The target is a cupin-like domain protein from Pseudomonas savastanoi pv. glycinea. The site is a set of strands and adjoining loops, where hydrophobic side chains lie among charged ones.

Target sequence: MTDVNALHFKETPAHSQYDWHAAPEEQYVITLSGTLEFSTTGGENFVLRPGEILLAQDTTGPGHRWKLIDDQPWRRAYVITKPGDKDAFVPKDGAASKGC

Starting nanobody (VHH) sequence: QVQLVESGGGLVQAGDSLRLACAASGITVSTRNMGWFRQAPGKEREYIARIRGSRDSTYYADSVKGRYTISRDNAKNTAYLQMNSLKPEDTANYYCAAGPPGFFILTRDFYSYWGQGTQVTVSS

Folding the sequences together gives this model.
Amino acid sequence: MTDVNALHFKETPAHSQYDWHAAPEEQYVITLSGTLEFSTTGGENFVLRPGEILLAQDTTGPGHRWKLIDDQPWRRAYVITKPGDKDAFVPKDGAASKGC
Amino acid sequence: QVQLVESGGGLVQAGDSLRLACAASGITVSTRNMGWFRQAPGKEREYIARIRGSRDSTYYADSVKGRYTISRDNAKNTAYLQMNSLKPEDTANYYCAAGPPGFFILTRDFYSYWGQGTQVTVSS
């Protein structure tokens, strides 16, 4: 069970982007539509797809940036967690040793 | 100019313990997804442990759960893998890997930086 402080729903129009920012609070971001490319510090890029969930804990420093890369709006829910909640999820892709 | 350097490998007997270290430069290990992998000759690379986020959330593969402990010392900018009750089947080249700091897809760990590896050999 995860205790939460707030739940927000948000939509951002297709083809939007947002420059470097920190997460305002520790949060889960549940993606309902839209495909995004995220950049994090250290030059890492990854793609977030519908049905995937982010955990954002980068509340200080430069944070991340993103852009929408399909023709859909980014529809998502923010779940603002209480401090100290445990990340109980296990990796799916990291457990597979398949080649590219 | 990011570098991960593993150390602490060697030849040990079954039942022994070893602690591997992964010293980072050019990035910090704090909050970052830090992982350990191993590869035995002729086998695919195995994902064995990671620590991530501000809560130090851990994952262990079933093959090592209960015997290995991942940790980090932010002041030394170093991640560790404590390996206890070693078995001959733990013989492998062990790699440290680093992913993003504080920003994760929950069910997918990914890593952009890799060390060169340190060999662990466990004799009967």

Residues are numbered sequentially along each chain, not by an antibody scheme, and all edits are in the binder. Every structure and every effect on binding described here comes from computation rather than experiment.

The first design, p.Phe103Lys/p.Phe104Arg/p.Phe110Met, alters CDR3. Binder Phe103 sits in a largely hydrophobic patch that includes target Phe38, Phe46, Leu54 and Ala56, while Phe104 forms a backbone hydrogen bond with target Leu55 and Phe110 rests on target Phe46. The design ranks worse than the start and cannot be placed reliably. Burying positive charges against this surface is probably costly.

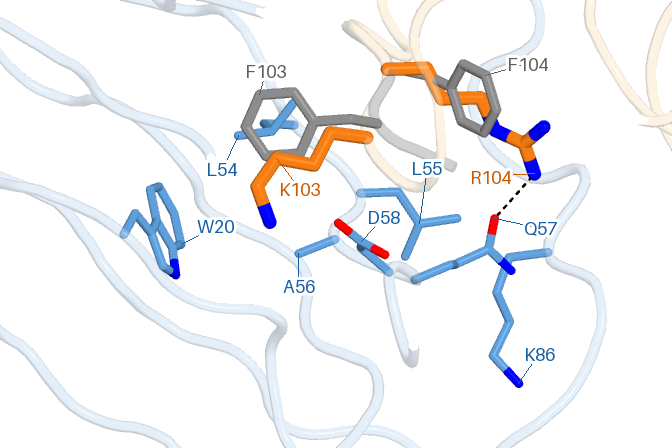
Edits p.Phe103Lys/p.Phe104Arg near target Leu54, Leu55 and Ala56, with old side chains gray, new ones orange and target residues blue. Here and below, any dashes link polar atoms that lie close in one sampled model; the text follows the consensus of the predictions, so the two can differ.

Again from the start, p.Phe103Leu/p.Ile105Pro/p.Phe110Val replaces two of the same phenylalanines and binder Ile105, which touches target Phe46, Leu48 and Glu52. The modelled interface improves, making this the best design so far. Leu103 keeps most of the patch, Pro105 and Val110 both meet target Phe46, and binder Pro101 gains contact with target Thr40. Compact hydrophobic residues may fit more easily, and proline may stiffen the loop, but their contributions cannot be separated.

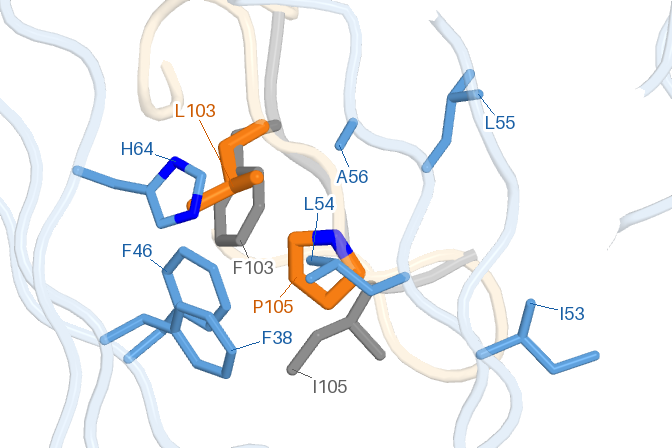
Edits p.Phe103Leu/p.Ile105Pro near target Phe38, Phe46 and Leu54.

Next comes p.Gly53Arg/p.Tyr59Phe/p.Leu106Ala. In CDR2, Gly53 grazes target Gln57 and Tyr59 lies against target Val90 and Pro91; in CDR3, Leu106 nestles among target Tyr28, Ile53, Leu55 and Phe89. Predicted binding is essentially unchanged, and the edits are not kept. Arg53 hydrogen-bonds to the backbone of target Gln57, while Phe59 loosens its hold and Ala106 loses target Leu55 but keeps a backbone bond to target Ile53. Gains and losses may cancel.

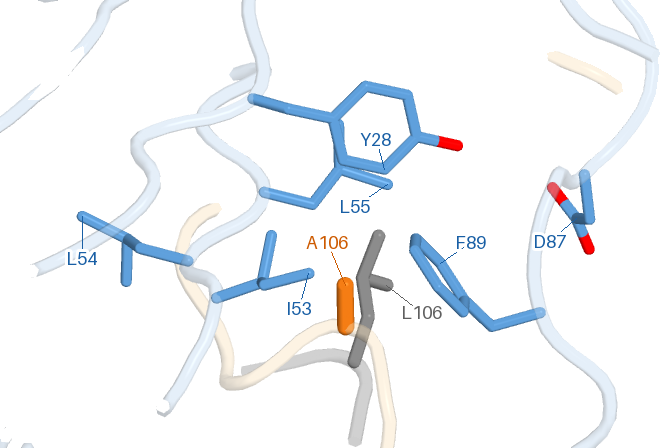
Edit p.Leu106Ala among target Tyr28, Ile53, Leu55 and Phe89.

In p.Gly102Glu/p.Leu103Ser, the binder gives up a glycine whose backbone bonds to target Gln57 and Asp58, along with the leucine in the hydrophobic patch. The result is a large predicted loss, with no dependable binding geometry. Serine would leave the patch poorly covered, and glutamate could be repelled by target Asp58.

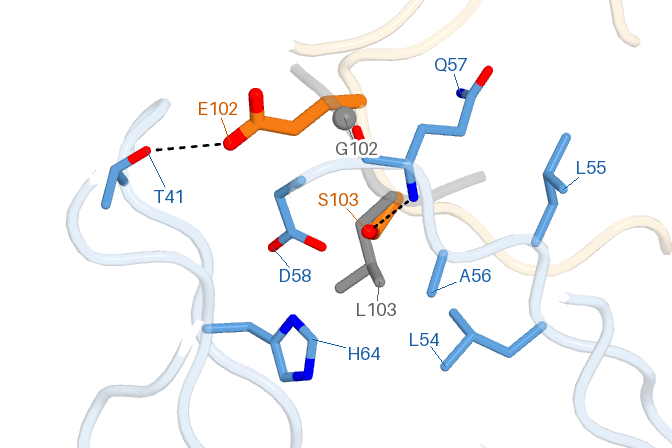
Edits p.Gly102Glu/p.Leu103Ser near target Leu54, Gln57 and Asp58.

The pair p.Phe104Trp/p.Leu106Gly enlarges the ring lying on target Leu55 and Gln57 and removes the side chain beside target Tyr28 and Phe89. This design ranks about level with the best design so far and is set aside. Trp104 preserves the old contacts, while Gly106 retains only its backbone bond to target Ile53. That bond may matter more than the leucine side chain, unless tryptophan is compensating.

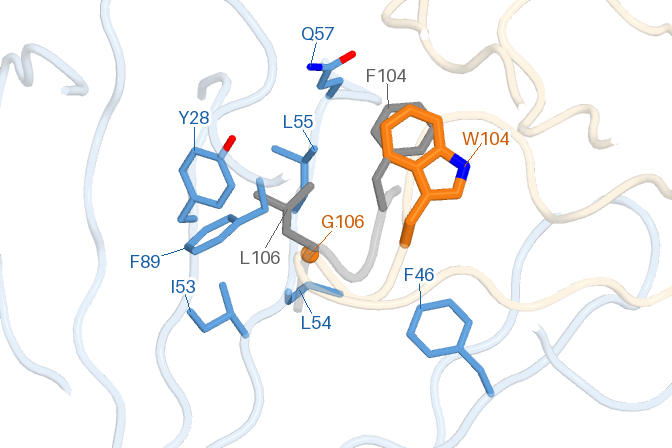
Edits p.Phe104Trp/p.Leu106Gly near target Tyr28, Ile53 and Leu55.

With p.Arg32Met/p.Phe104Glu, the changes fall on a CDR1 arginine salt-bridged to target Glu44 and on the ring over target Leu55. They are predicted to diminish binding sharply, and the binder's placement becomes uncertain. Methionine cannot form the salt bridge, and glutamate is a poor partner for leucine, so either could be responsible.

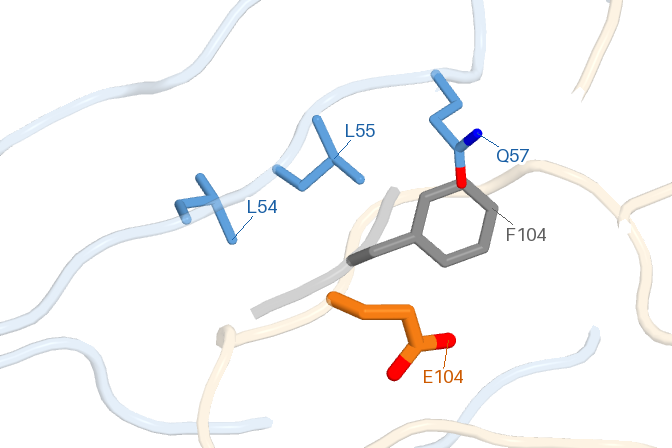
Edit p.Phe104Glu beside target Leu54, Leu55 and Gln57.

The design p.Leu103Asn/p.Tyr111Arg replaces the leucine against target Phe46 and Leu54 and a CDR3 tyrosine touching target Ala96. It ranks far worse and yields no trustworthy arrangement of the two proteins. Asparagine is about the size of leucine, which suggests that the patch needs nonpolar character as well as bulk, although Arg111 may share the blame.

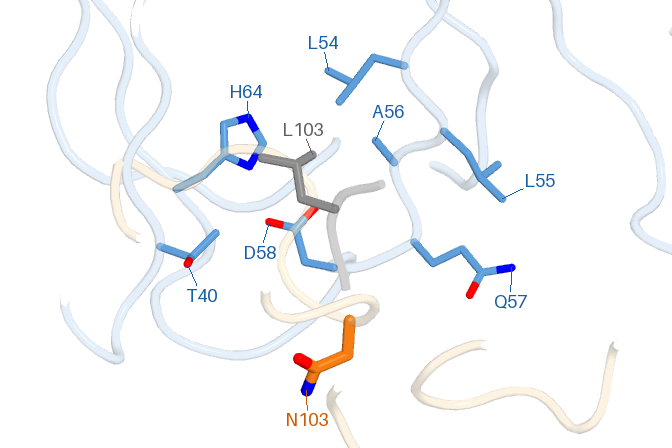
Edit p.Leu103Asn, with the variant laid onto the earlier design's pose, near target Leu54, Ala56 and His64.

Binder Gly102, bonded to the backbone of target Gln57 and Asp58, and Tyr111, on target Ala96, change together in p.Gly102Asn/p.Tyr111Phe. This is predicted to boost binding and becomes the best design so far. Asn102 keeps the Gln57 bond and leans against target Asp58, while Phe111 meets target Pro91 and bonds to the backbone of target Lys92. A modest, neutral polar side chain may suit this acidic spot, though neither edit is tested alone.

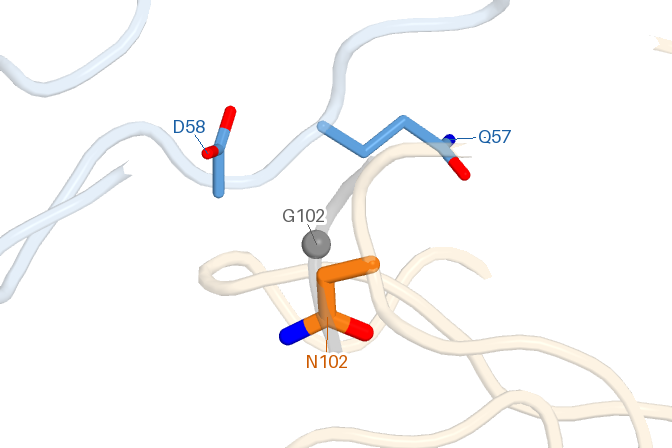
Edit p.Gly102Asn beside target Gln57 and Asp58.

The design p.Arg50Glu/p.Ser54Ala turns to CDR2, where Arg50 now forms a salt bridge with target Asp87 and Ser54 hydrogen-bonds to target Gln57, Thr59 and Thr60. The modelled interface deteriorates badly, and the edits are dropped. The binder shifts, Glu50 finds no lasting partner and Ala54 only brushes target Gln57. Reversing a charge near an aspartate and removing a bonding hydroxyl are both plausible causes.

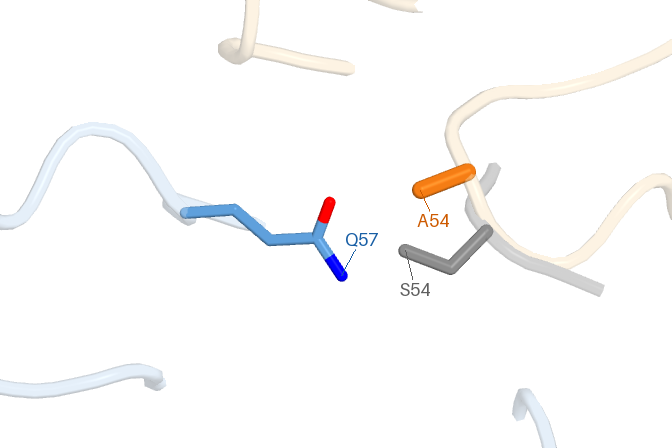
Edit p.Ser54Ala near target Gln57, with the old binder laid onto the new pose.

In p.Arg50Leu/p.Pro105Ala, the same arginine is replaced along with the proline on target Phe46. A large predicted loss follows, again with a shift in pose. Leu50 scarcely reaches target Pro91, whereas Ala105 still touches target Phe46. Both replacements of Arg50 accompany steep declines, suggesting that the arginine matters, though alanine could also loosen CDR3.

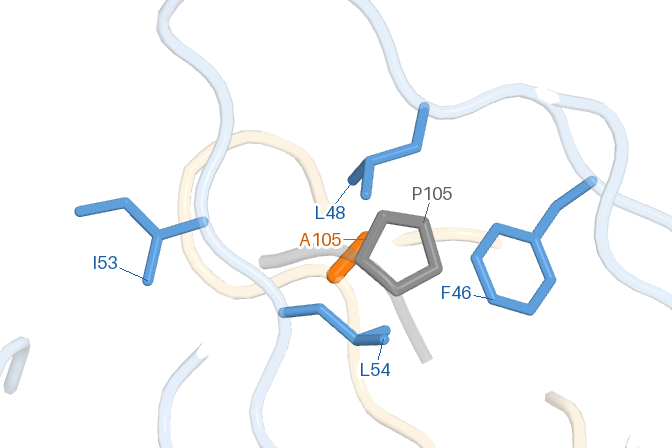
Edit p.Pro105Ala near target Phe46, Ile53 and Leu54.

The edits p.Leu103Phe/p.Phe104Tyr/p.Val110Tyr affect the residue in the hydrophobic patch, the ring on target Leu55 and a valine now touching target Lys92. This combination ranks much worse. Phe103 keeps the leucine's partners, Tyr104 holds target Leu55 only through its backbone, and Tyr110 reaches target Asp87 and Val90 as the binder moves. Extra bulk at 103 and 110 may force the rearrangement.

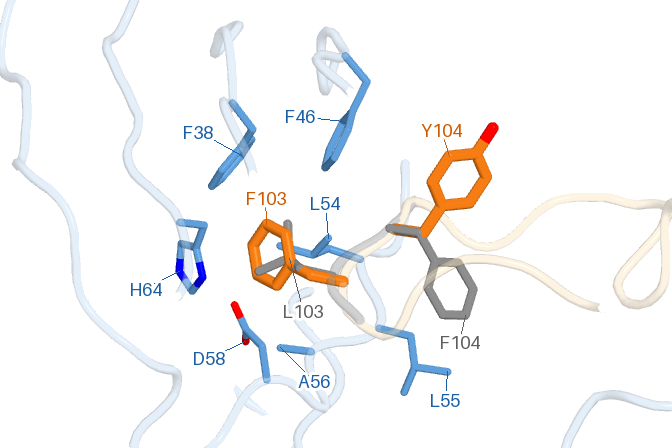
Edits p.Leu103Phe/p.Phe104Tyr near target Phe38, Phe46 and Leu55.

The design p.Phe104Tyr/p.Phe111Tyr adds hydroxyls to the rings lying on target Leu55 and Pro91, restoring the original residue at 111. It brings a predicted gain and takes over as the best design so far. In an adjusted pose, Tyr104 touches target Leu55 and Gln57, and Tyr111 forms backbone bonds with target Ser97 and Gly99. Binder Arg50 and Arg52 both bond to the backbone of target Phe89. The benefit may come from this overall reseating, and Tyr104 is evidently acceptable alongside Leu103 and Val110.

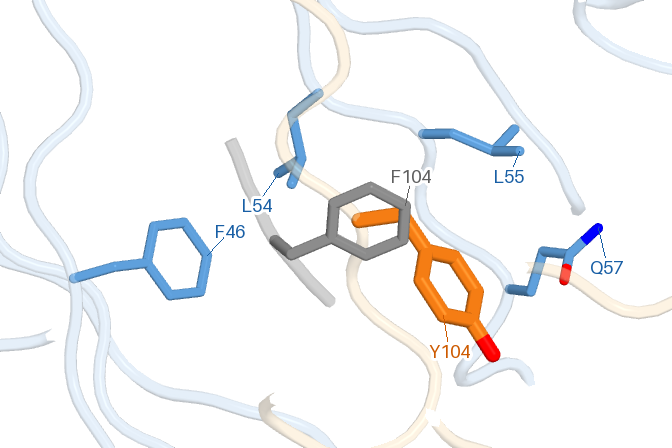
Edit p.Phe104Tyr beside target Leu55 and Gln57.

Next, p.Asn102Tyr/p.Val110Gln changes the asparagine bonded to target Gln57 and Asp58 and the valine, which is back on target Phe46. Predicted binding falls steeply. Tyr102 loses the backbone bond to target Asp58, Gln110 makes no stable contact, and the binder's arginines release target Phe89. The ring may be too bulky, or glutamine too polar for its aromatic neighbour.

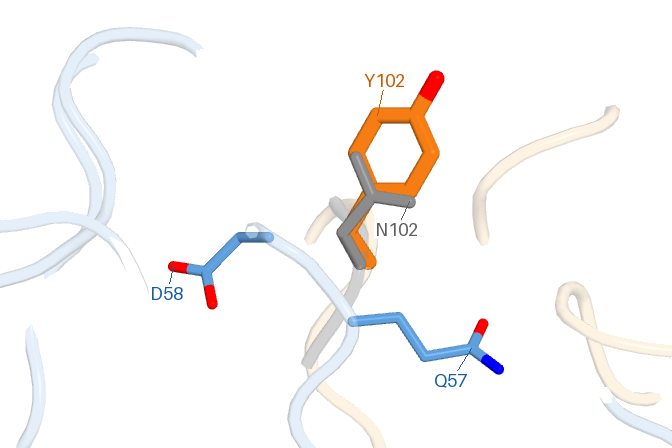
Edit p.Asn102Tyr beside target Gln57 and Asp58.

The pair p.Arg52Gly/p.Asn102Phe replaces that asparagine together with a CDR2 arginine that holds target Asp87 and Phe89. Here the modelled interface deteriorates greatly. Gly52 cannot make the salt bridge, and Phe102 abandons its backbone bonds for target Phe46, Leu54 and Ala56. The new ring appears to intrude on the patch used by binder Leu103, which may explain the shifted pose.

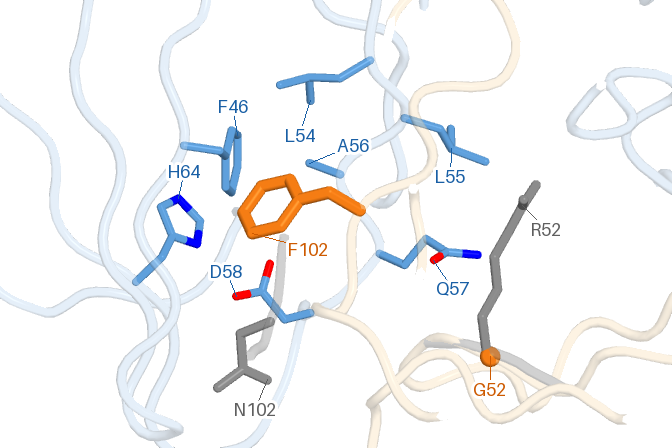
Edits p.Arg52Gly/p.Asn102Phe near target Phe46, Leu54 and Gln57, with the old binder laid onto the new pose.

In p.Arg55Ser/p.Leu106Phe, the old residues are a CDR2 arginine salt-bridged to target Glu26 and the leucine among target Tyr28, Ile53 and Phe89. The design ranks far worse. Ser55 trades the salt bridge for a hydrogen bond to target Asp87, and the binder moves. Phe106 keeps all of the leucine's partners, so the lost charge pair is the more visible explanation, though crowding remains possible.

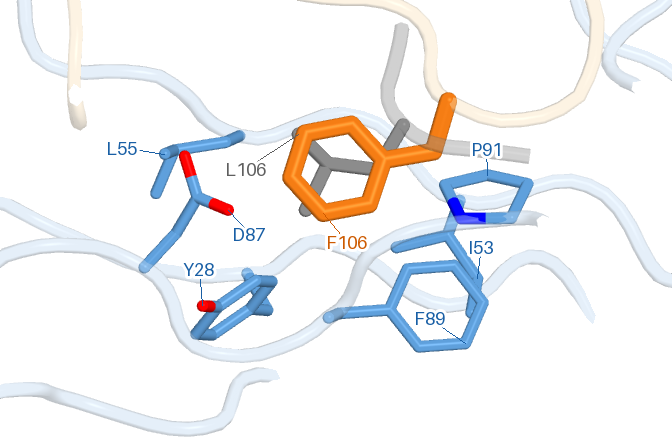
Edit p.Leu106Phe among target Tyr28, Ile53, Leu55 and Phe89.

The CDR3 edits p.Pro100Arg/p.Asp109Val/p.Ser112Asp replace a proline on target Glu44 and Phe46, an aspartate backbone-bonded to target Ser97 and a serine touching target Glu44. They are predicted to diminish binding substantially. The pose changes, Arg100 and Asp112 make no persistent contacts, and Val109 touches target Ala96 instead of bonding to Ser97. Losing proline may reshape the loop, and target Glu44 may repel Asp112.

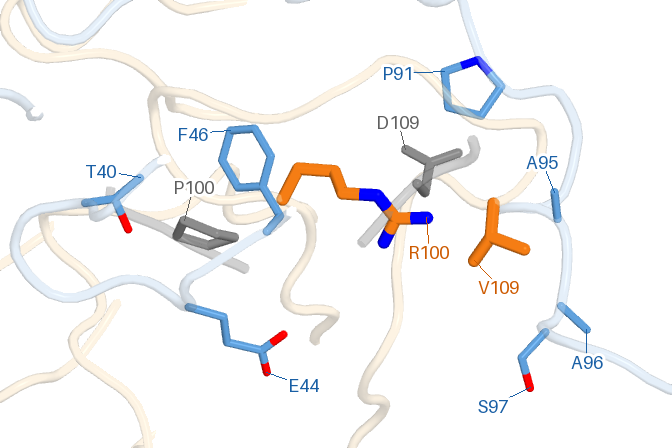
Edits p.Pro100Arg/p.Asp109Val near target Glu44, Phe46, Ala96 and Ser97.

The design p.Arg52Ile/p.Leu106Ile revisits the arginine paired with target Asp87 and the leucine beside target Tyr28 and Phe89. It gives a predicted loss and is not kept. Ile52 has no consistent partner, while Ile106 keeps target Tyr28 and Ile53 but loses Leu55, Asp87 and Phe89. Because designs with alanine or glycine at 106 hold level, the missing arginine is the likelier cause.

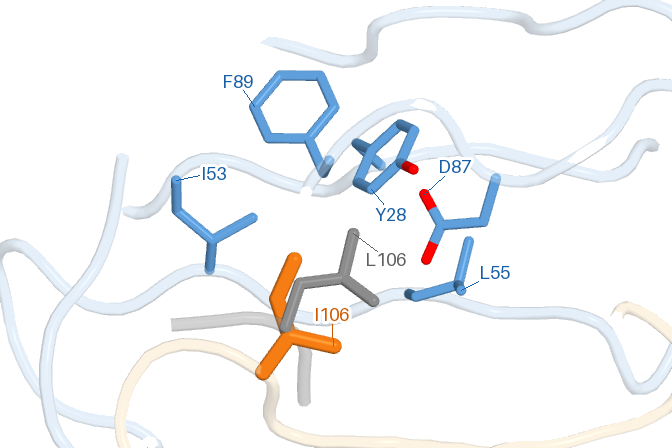
Edit p.Leu106Ile among target Tyr28, Ile53, Leu55 and Phe89.

The best design overall carries p.Gly102Asn/p.Phe103Leu/p.Phe104Tyr/p.Ile105Pro/p.Phe110Val, all in CDR3. It ranks far better than the start, and its interface is predicted with confidence.

Final sequence: QVQLVESGGGLVQAGDSLRLACAASGITVSTRNMGWFRQAPGKEREYIARIRGSRDSTYYADSVKGRYTISRDNAKNTAYLQMNSLKPEDTANYYCAAGPPNLYPLTRDVYSYWGQGTQVTVSS

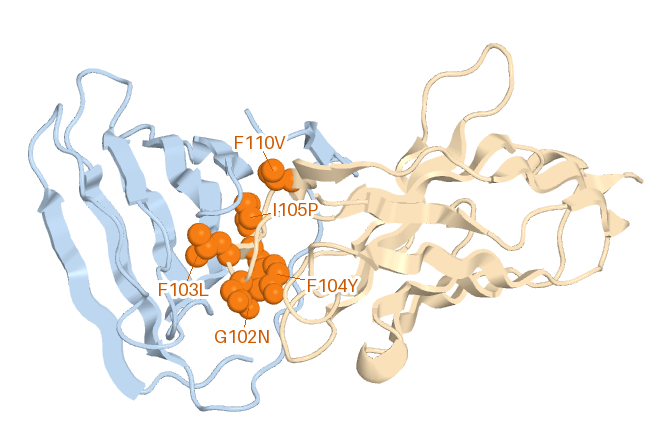
The whole final complex, with the target pale blue, the binder pale orange and side chains that differ from the start as orange spheres.

For this target, the predictions favor a CDR3 that forms backbone bonds with target Ile53, Leu55, Gln57 and Asp58 while covering the hydrophobic patch around target Phe46 and Leu54. That means leucine at binder position 103, compact nonpolar residues at 105 and 110, asparagine at 102, and aromatic rings at 104 and 111. Position 106 appears tolerant of smaller side chains that keep its backbone bond. Around this core, the predictions favor keeping binder Arg32, Arg52 and Arg55 opposite target Glu44, Asp87 and Glu26, and Arg50 near target Phe89. They disfavor removing those arginines, placing polar or charged residues at 103, charges at 104, glutamate or a ring at 102, and tyrosine or glutamine at 110. Since every design combines edits, these preferences for individual positions remain inferences.